# Designing a nanobody against FeoA

The nanobody covers a surface of FeoA made of beta strands, their connecting loops and neighbouring helices. The target, from Bacillales, is a small protein involved in bacterial iron transport.

Target sequence: MILTDIHAGQKARITNTNMMSELVQRRLLDFGIMEGTLIKIKRILPLGGPIAIEAEGQLIGIRRCDAKMMRVEIV

Starting nanobody: EVQLVESGGGLVQPGGSLTLSCAASGFTLSNDLLAWYRQAPGKKRELVAFIFGAFGQFYMDSVKGRFTISRDNAKNSVYLQMNSLRAEDTAVYYCAAADDGGTSVSWGQGTLVTVSS

Here is the predicted structure of the unmutated complex.
């Protein structure tokens, strides 16, 4: 399933980031976020707004276009 | 109660600059996702930019390189610096935030930006 399938308050594990742009993949790695990383959906802003996730003790905002390219599984 | 008040809108010539401000009350902005949206006449409200965390800044393609979003936690405010303004930037600009622990998004009342010669 993709990150945009997950509801606020749910936890998931990143399973694949290969479809994401190289720039986004690099930024995630700079935050220590990669395949196998556990995430929690904190906030979703409306009208195509960003998704805020908590990962590795950090709060990170992700555009929906990027979130659609992140594969996850509910844990 | 969360309140957001936008200011700084006005009439400006193409190529000009404006700084929009969004002052927050009823909560502290340090843990919230902050965004600027805009709504042009006859169009749907659209995301312009957002800021979250120390390095989470994003811009829509049409404003990238011209607009800068920033936050001043001491003033509990978020800003949108708009440079090289174009006629297509004419819109009502809205500040939006999700508060810490809230289940809803708060909107400001909007500030009008008109880019016209």
């Amino acid at each position: 399933m993709i990150l945009t399938d997950i509801h606020a308050g749910q936890k998931a594990r990143i399973t694949n980031t290969n479809m994401m742009s190289e720039l986004v993949q690099r930024r995630l790695l700079d935050f220590g976020i990669m395949e196998g990383t556990l995430i929690k959906i904190k906030r979703i802003l409306p009208l195509g707004g960003p998704i805020a996730i908590e990962a590795e003790g950090q709060l990170i905002g992700i555009r929906r276009c990027d979130a659609k390219m992140m594969r996850v599984e509910i844990v | 109660e969360v309140q957001l008040v936008e200011s700084g809108g006005g009439l400006v010539q193409p190529g000009g600059s404006l700084t929009l401000s969004c002052a927050a009350s009823g909560f502290t902005l340090s843990n919230d996702l902050l965004a600027w949206y805009r709504q042009a006449p006859g169009k749907k409200r659209e995301l312009v930019a957002f800021i979250f965390g120390a390095f989470g800044q994003f811009y829509m393609d049409s404003v990238k390189g011209r607009f800068t979003i920033s936050r001043d936690n001491a003033k509990n405010s978020v800003y949108l610096q708009m440079n090289s303004l174009r006629a297509e930037d004419t819109a009502v600009y809205y500040c939006a935030a999700a508060d810490d622990g809230g289940t809803s998004v708060s909107w400001g009342q909007g500030t009008l930006v008109t880019v016209s010669s």

Residues are numbered sequentially along each chain, not by an antibody scheme. Nothing here is measured: every structure and effect on binding is a computed prediction, at best a reasonable guess. The starting design, which has no reliable placement on FeoA, is the first lead.

## Round 1: F52T+F55S

The predicted effect of F52T+F55S is neutral. Two CDR2 phenylalanines become small and polar, but the binder's placement stays uncertain, leaving no contacts to compare. The starting design remains the current lead.

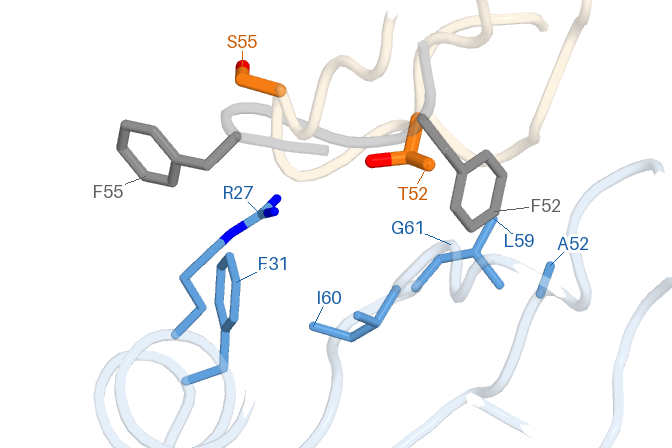
F52T+F55S, with old side chains in gray, new ones in orange, and target residues including R27, F31 and I60 in blue. The close-ups each come from a single predicted structure, whose polar contacts are dashed; only those that persist from model to model count as bonds in the text.

## Round 2: D32N+F52V

D32N+F52V makes no appreciable difference to the prediction and is not kept. Removing a charge from CDR1 and an aromatic ring from CDR2 still gives no dependable pose.

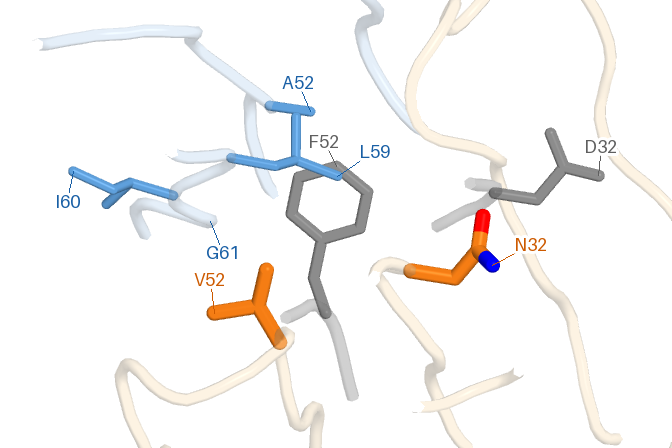
D32N+F52V beside target A52, L59, I60 and G61.

## Round 3: F50Y+F58L+D99Y+G102F

For F50Y+F58L+D99Y+G102F the predicted effect is negative, and the current lead stays. CDR3 gains two aromatic rings while CDR2 loses one and gains a hydroxyl. Neither design docks convincingly, so contacts cannot explain the decline.

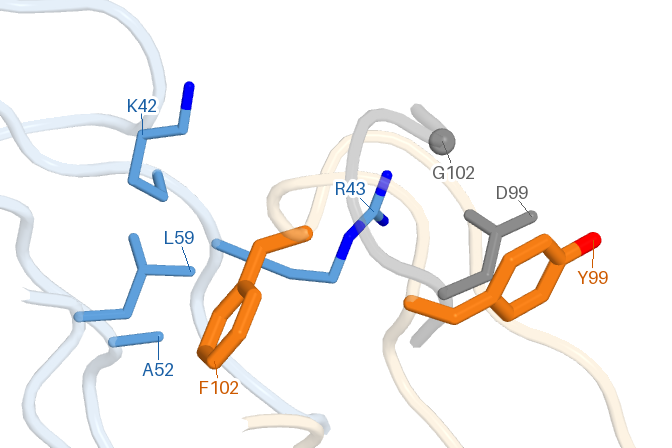
D99Y+G102F near target K42, R43, A52 and L59, with the old binder laid onto the new pose.

## Round 4: F52T+F58D

F52T+F58D has a positive predicted effect and gives the new current lead. A defined pose appears, in which binder T52 hydrogen-bonds to the backbone of target L59. Binder D58 forms salt bridges with target R27 and R63 and rests against the latter, though it also lies near the like charge of target D66.

An acid plausibly suits this pair of arginines, and threonine offers a hydroxyl to the target strand. F52T brings no gain alongside F55S in round 1, but neither of the present edits is tested alone.

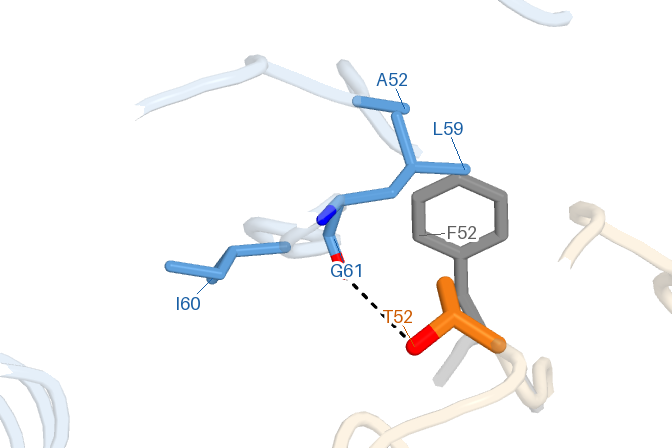
F52T beside target A52, L59, I60 and G61.

## Round 5: A98E+D100E

With A98E+D100E, both in CDR3, the predicted effect is negative and the pair is dropped. In the current lead, binder A98 lies against target R43 and binder D100 grazes it. The variant has no reliable pose, so a nearby arginine does not guarantee that glutamates will fit.

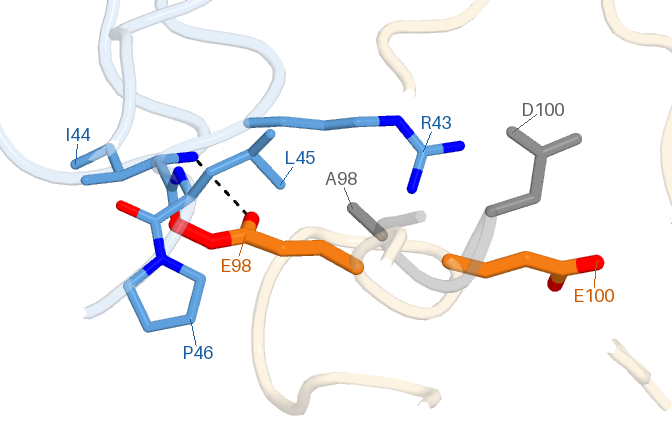
A98E+D100E near target R43, I44, L45 and P46.

## Round 6: D32W+A35Y+A54W+V105M

The predicted effect of D32W+A35Y+A54W+V105M is strongly negative. Before the edits, binder D32 forms a salt bridge with target R43 and binder V105 sits against target P46, while binder A35 and A54 brush target L45 and L59 respectively. Afterwards the placement is uncertain. All four side chains grow, so crowding is a plausible cause, and none is kept.

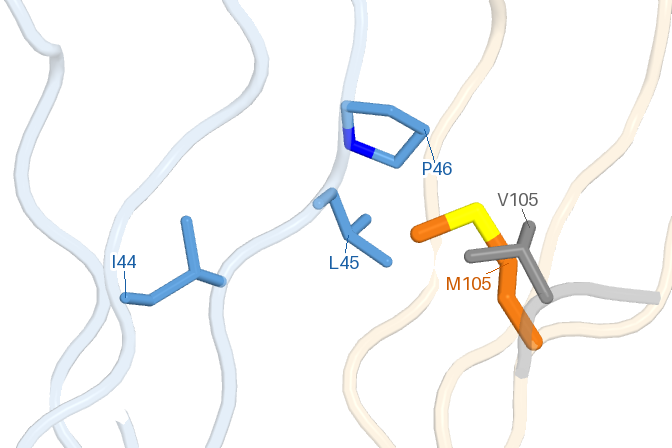
V105M near target I44, L45 and P46, with the variant laid onto the earlier design's pose.

## Round 7: D32E

D32E is predicted to be about neutral, leaving the current lead in place. The longer CDR1 acid keeps the salt bridge to target R43, suggesting some freedom in reach. Binder Y59 loses its backbone hydrogen bond to target R63 without an evident net cost.

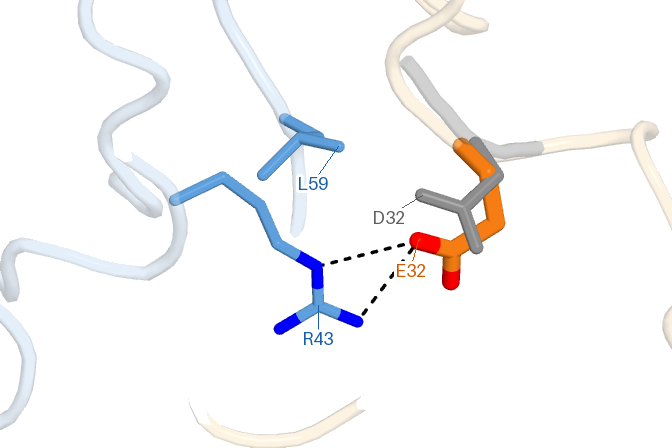
D32E beside target R43 and L59.

## Round 8: L33D

L33D has a large negative predicted effect and is discarded. The CDR1 leucine nestles against target L45 and P50, and with aspartate there is no longer a trustworthy pose. The likely reason is that a short, charged side chain gives up nonpolar contact and is costly to bury against this patch.

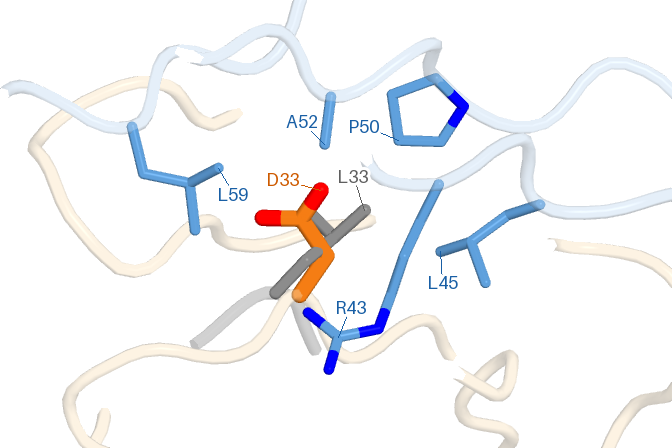
L33D among target R43, L45, P50, A52 and L59.

## Round 9: A54E

For A54E the predicted effect is positive, and the edit joins the current lead. The CDR2 alanine only skims target L59, and the glutamate makes no lasting contact with FeoA. The contacts do not explain this gain.

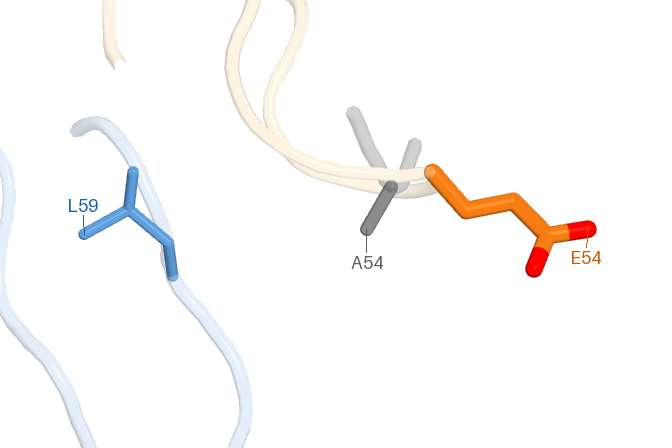
Binder edit A54E near target L59.

## Round 10: N31R+D32N+Q57P+A98Y

The predicted effect of N31R+D32N+Q57P+A98Y is strongly positive, and all four edits enter the current lead. Where binder N31 only brushes target L59, R31 forms a salt bridge with target E54 and a hydrogen bond to the backbone of target G57. Binder Y98 spreads over target K42, R43, A52 and L59, replacing alanine's faint contacts. Binder position 57 goes from grazing target R27 to hydrogen-bonding with it through the proline backbone, and binder F55 settles against target R27, L28 and I60.

In exchange, binder positions 32 and 100 lose their salt bridges to target R43, binder L33 leaves that arginine, and binder T52 loses its bond to target L59. In the new arrangement, binder D100 pairs with target K42 and binder T52 bonds to the backbone of target G61. Broader packing and the new polar links plausibly outweigh the losses, though the credit belongs to the set.

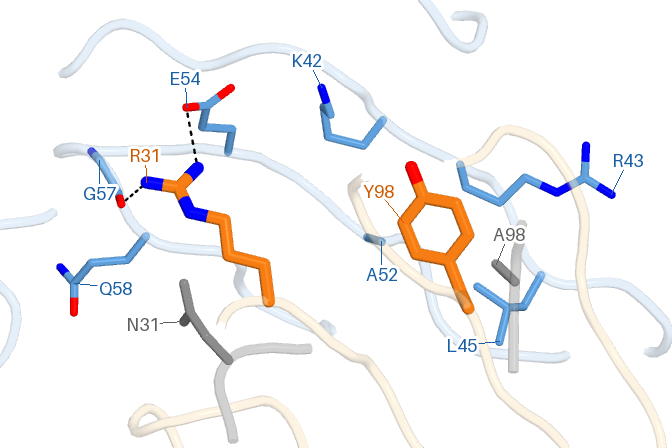
N31R+A98Y near target K42, R43, A52, E54 and G57, with the old binder laid onto the new pose.

## Round 11: R31T+L33I

R31T+L33I is strongly negative in the prediction and is not kept. Binder T31 lacks the arginine's links to target E54 and G57 and merely grazes target L59. Binder I33 contacts target A52 and L59 instead of L45 and P50. Either the lost charge and reach or the shifted packing could be responsible.

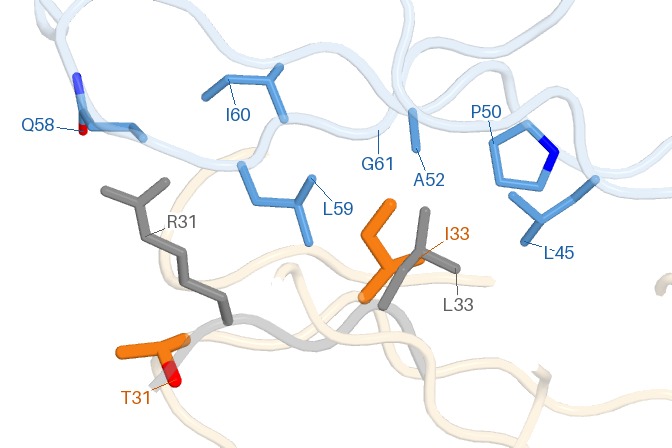
R31T+L33I near target L45, P50, A52 and L59.

## Round 12: R31I+N32F+T52A+Y98F

R31I+N32F+T52A+Y98F has a large negative predicted effect, so the current lead stands. Neither new CDR1 residue holds a contact with FeoA, and binder A52 loses threonine's hydrogen bond to target G61. Binder F98 lies on target R43, L45 and P46, leaving K42, A52 and L59. Every edit removes a polar group, which may matter, but their shares cannot be separated.

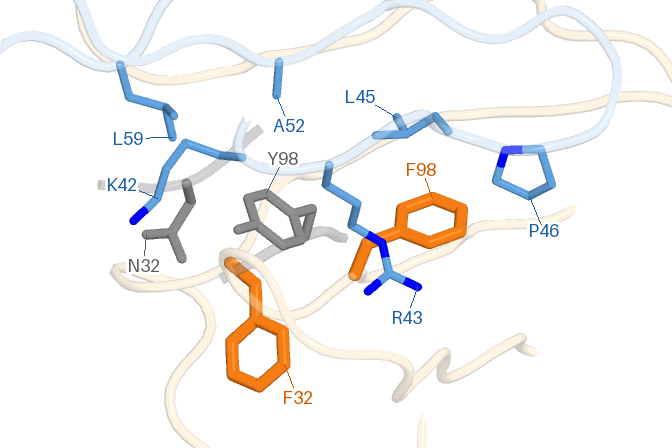
N32F+Y98F near target K42, R43, L45, P46 and L59.

## Round 13: V105E

For V105E the predicted effect is strongly negative, and valine stays. The CDR3 valine rests against target R43, whereas glutamate hardly meets it and forms no salt bridge. Farther away, binder R31 loses target E54 and G57, and binder L33 slips off target P50. The valine may therefore help hold the whole interface in register.

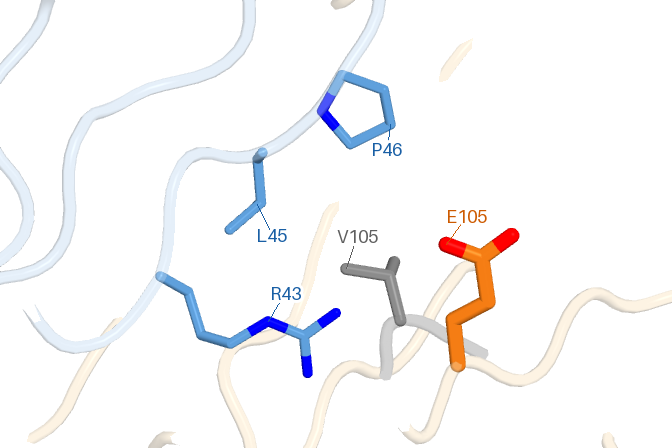
V105E beside target R43, L45 and P46.

## Round 14: T52L+F55I+Y59D+D100A

T52L+F55I+Y59D+D100A comes out strongly negative in the prediction and is dropped. In the current lead, binder T52 and Y59 hydrogen-bond to target G61 and R63 respectively, binder F55 covers target R27, L28, F31 and I60, and binder D100 pairs with target K42. The variant cannot be placed reliably, and no single loss can be blamed.

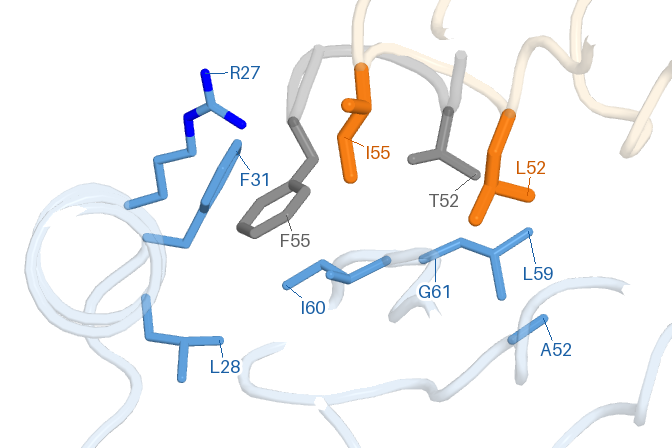
T52L+F55I near target R27, L28, F31, I60 and G61.

## Round 15: R31F

The predicted effect of R31F is large and negative, so arginine is retained. The ring only brushes target L59, and the links to target E54 and G57 vanish. Binder W107 also loses contact with target L47. This single edit suggests that position 31 needs arginine's charge and hydrogen bonding, which bulk does not replace.

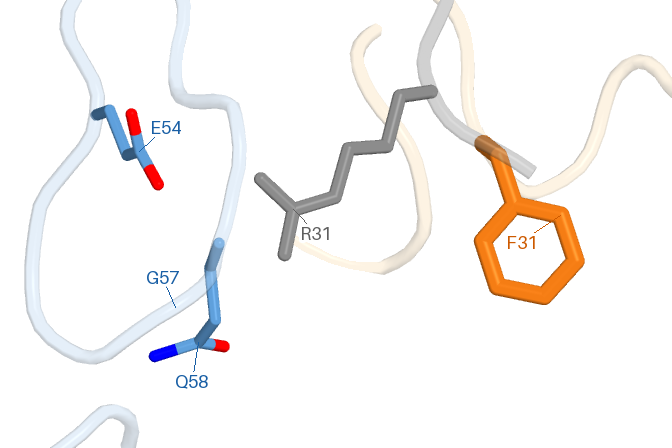
Binder edit R31F beside target E54, G57 and Q58.

## Round 16: P57S+D58S+Y98V+T103S

With P57S+D58S+Y98V+T103S, the predicted effect is strongly negative and the current lead is unchanged. Binder S57 loses the bond to target R27, and binder S58 still touches target R63 but lacks the salt bridges. Binder V98 covers only target R43 and L45, while binder S103 preserves the backbone bond to R43. Binder R31 also loses its partners, so the damage appears widespread.

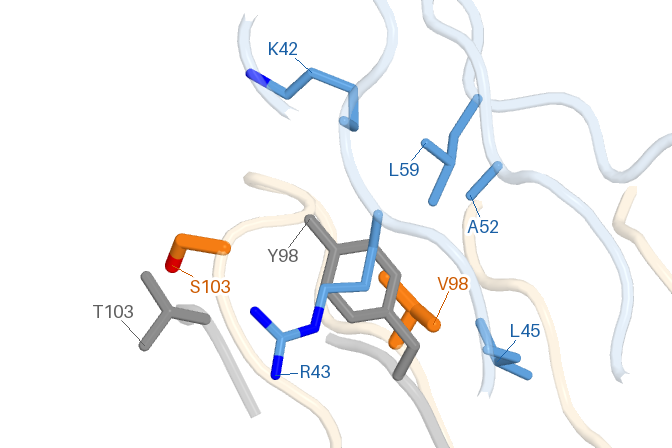
Y98V+T103S near target K42, R43, L45, A52 and L59.

## Round 17: D58L+Y98F

D58L+Y98F has a strongly negative predicted effect and is not adopted. Binder L58 lies against target P50, G61, I62 and R63 but cannot form salt bridges. Binder F98 shifts toward target L45 and P46, as in round 12, and binder R31 again loses its links. The added nonpolar contact apparently does not repay these losses.

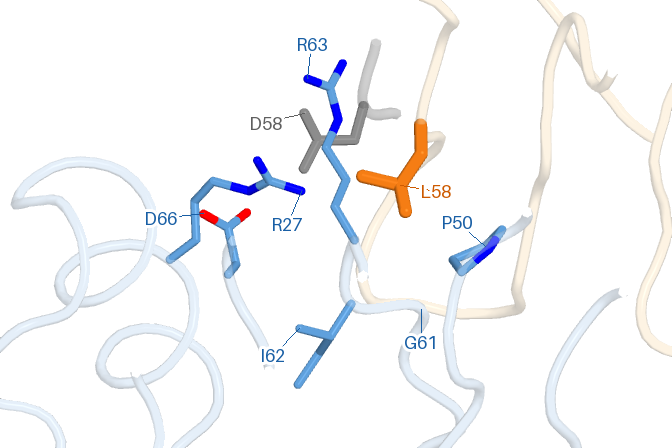
D58L among target R27, P50, G61, I62, R63 and D66.

## The final design and what FeoA wants

The best design comes from round 10 and carries N31R+D32N+F52T+A54E+Q57P+F58D+A98Y. It is predicted to be far better than the start, with a confidently modelled interface.

Final sequence: EVQLVESGGGLVQPGGSLTLSCAASGFTLSRNLLAWYRQAPGKKRELVAFITGEFGPDYMDSVKGRFTISRDNAKNSVYLQMNSLRAEDTAVYYCAAYDDGGTSVSWGQGTLVTVSS

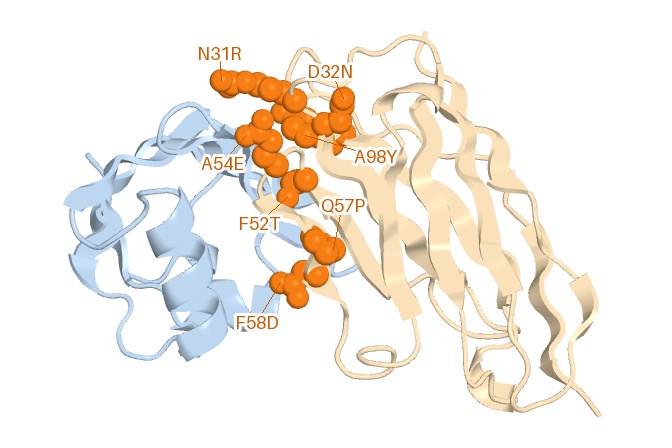
The final complex, with FeoA in pale blue, the binder in pale orange and side chains that differ from the start as orange spheres.

The predictions favor matched charges around a nonpolar centre. The clearest case is binder R31, reaching target E54 and G57: every later variant that loses these links fares much worse. Binder D58 facing target R27 and R63, and binder D100 facing target K42, also appear useful, though only combined edits test them.

For packing, single edits support binder L33 against target L45 and P50, and binder V105 against target R43. Combined edits are consistent with keeping binder Y98 across the strands, F55 against the helix, and T52 and P57 for their hydrogen bonds. Binder framework residues Y37, R45 and W107 surround target L47, but are untested.

The predictions disfavor acids at binder positions 33 and 105, uncharged replacements for R31, and enlarging several interface residues at once. An added charge needs more than an opposite charge nearby, and is best avoided where it displaces a well-seated nonpolar side chain.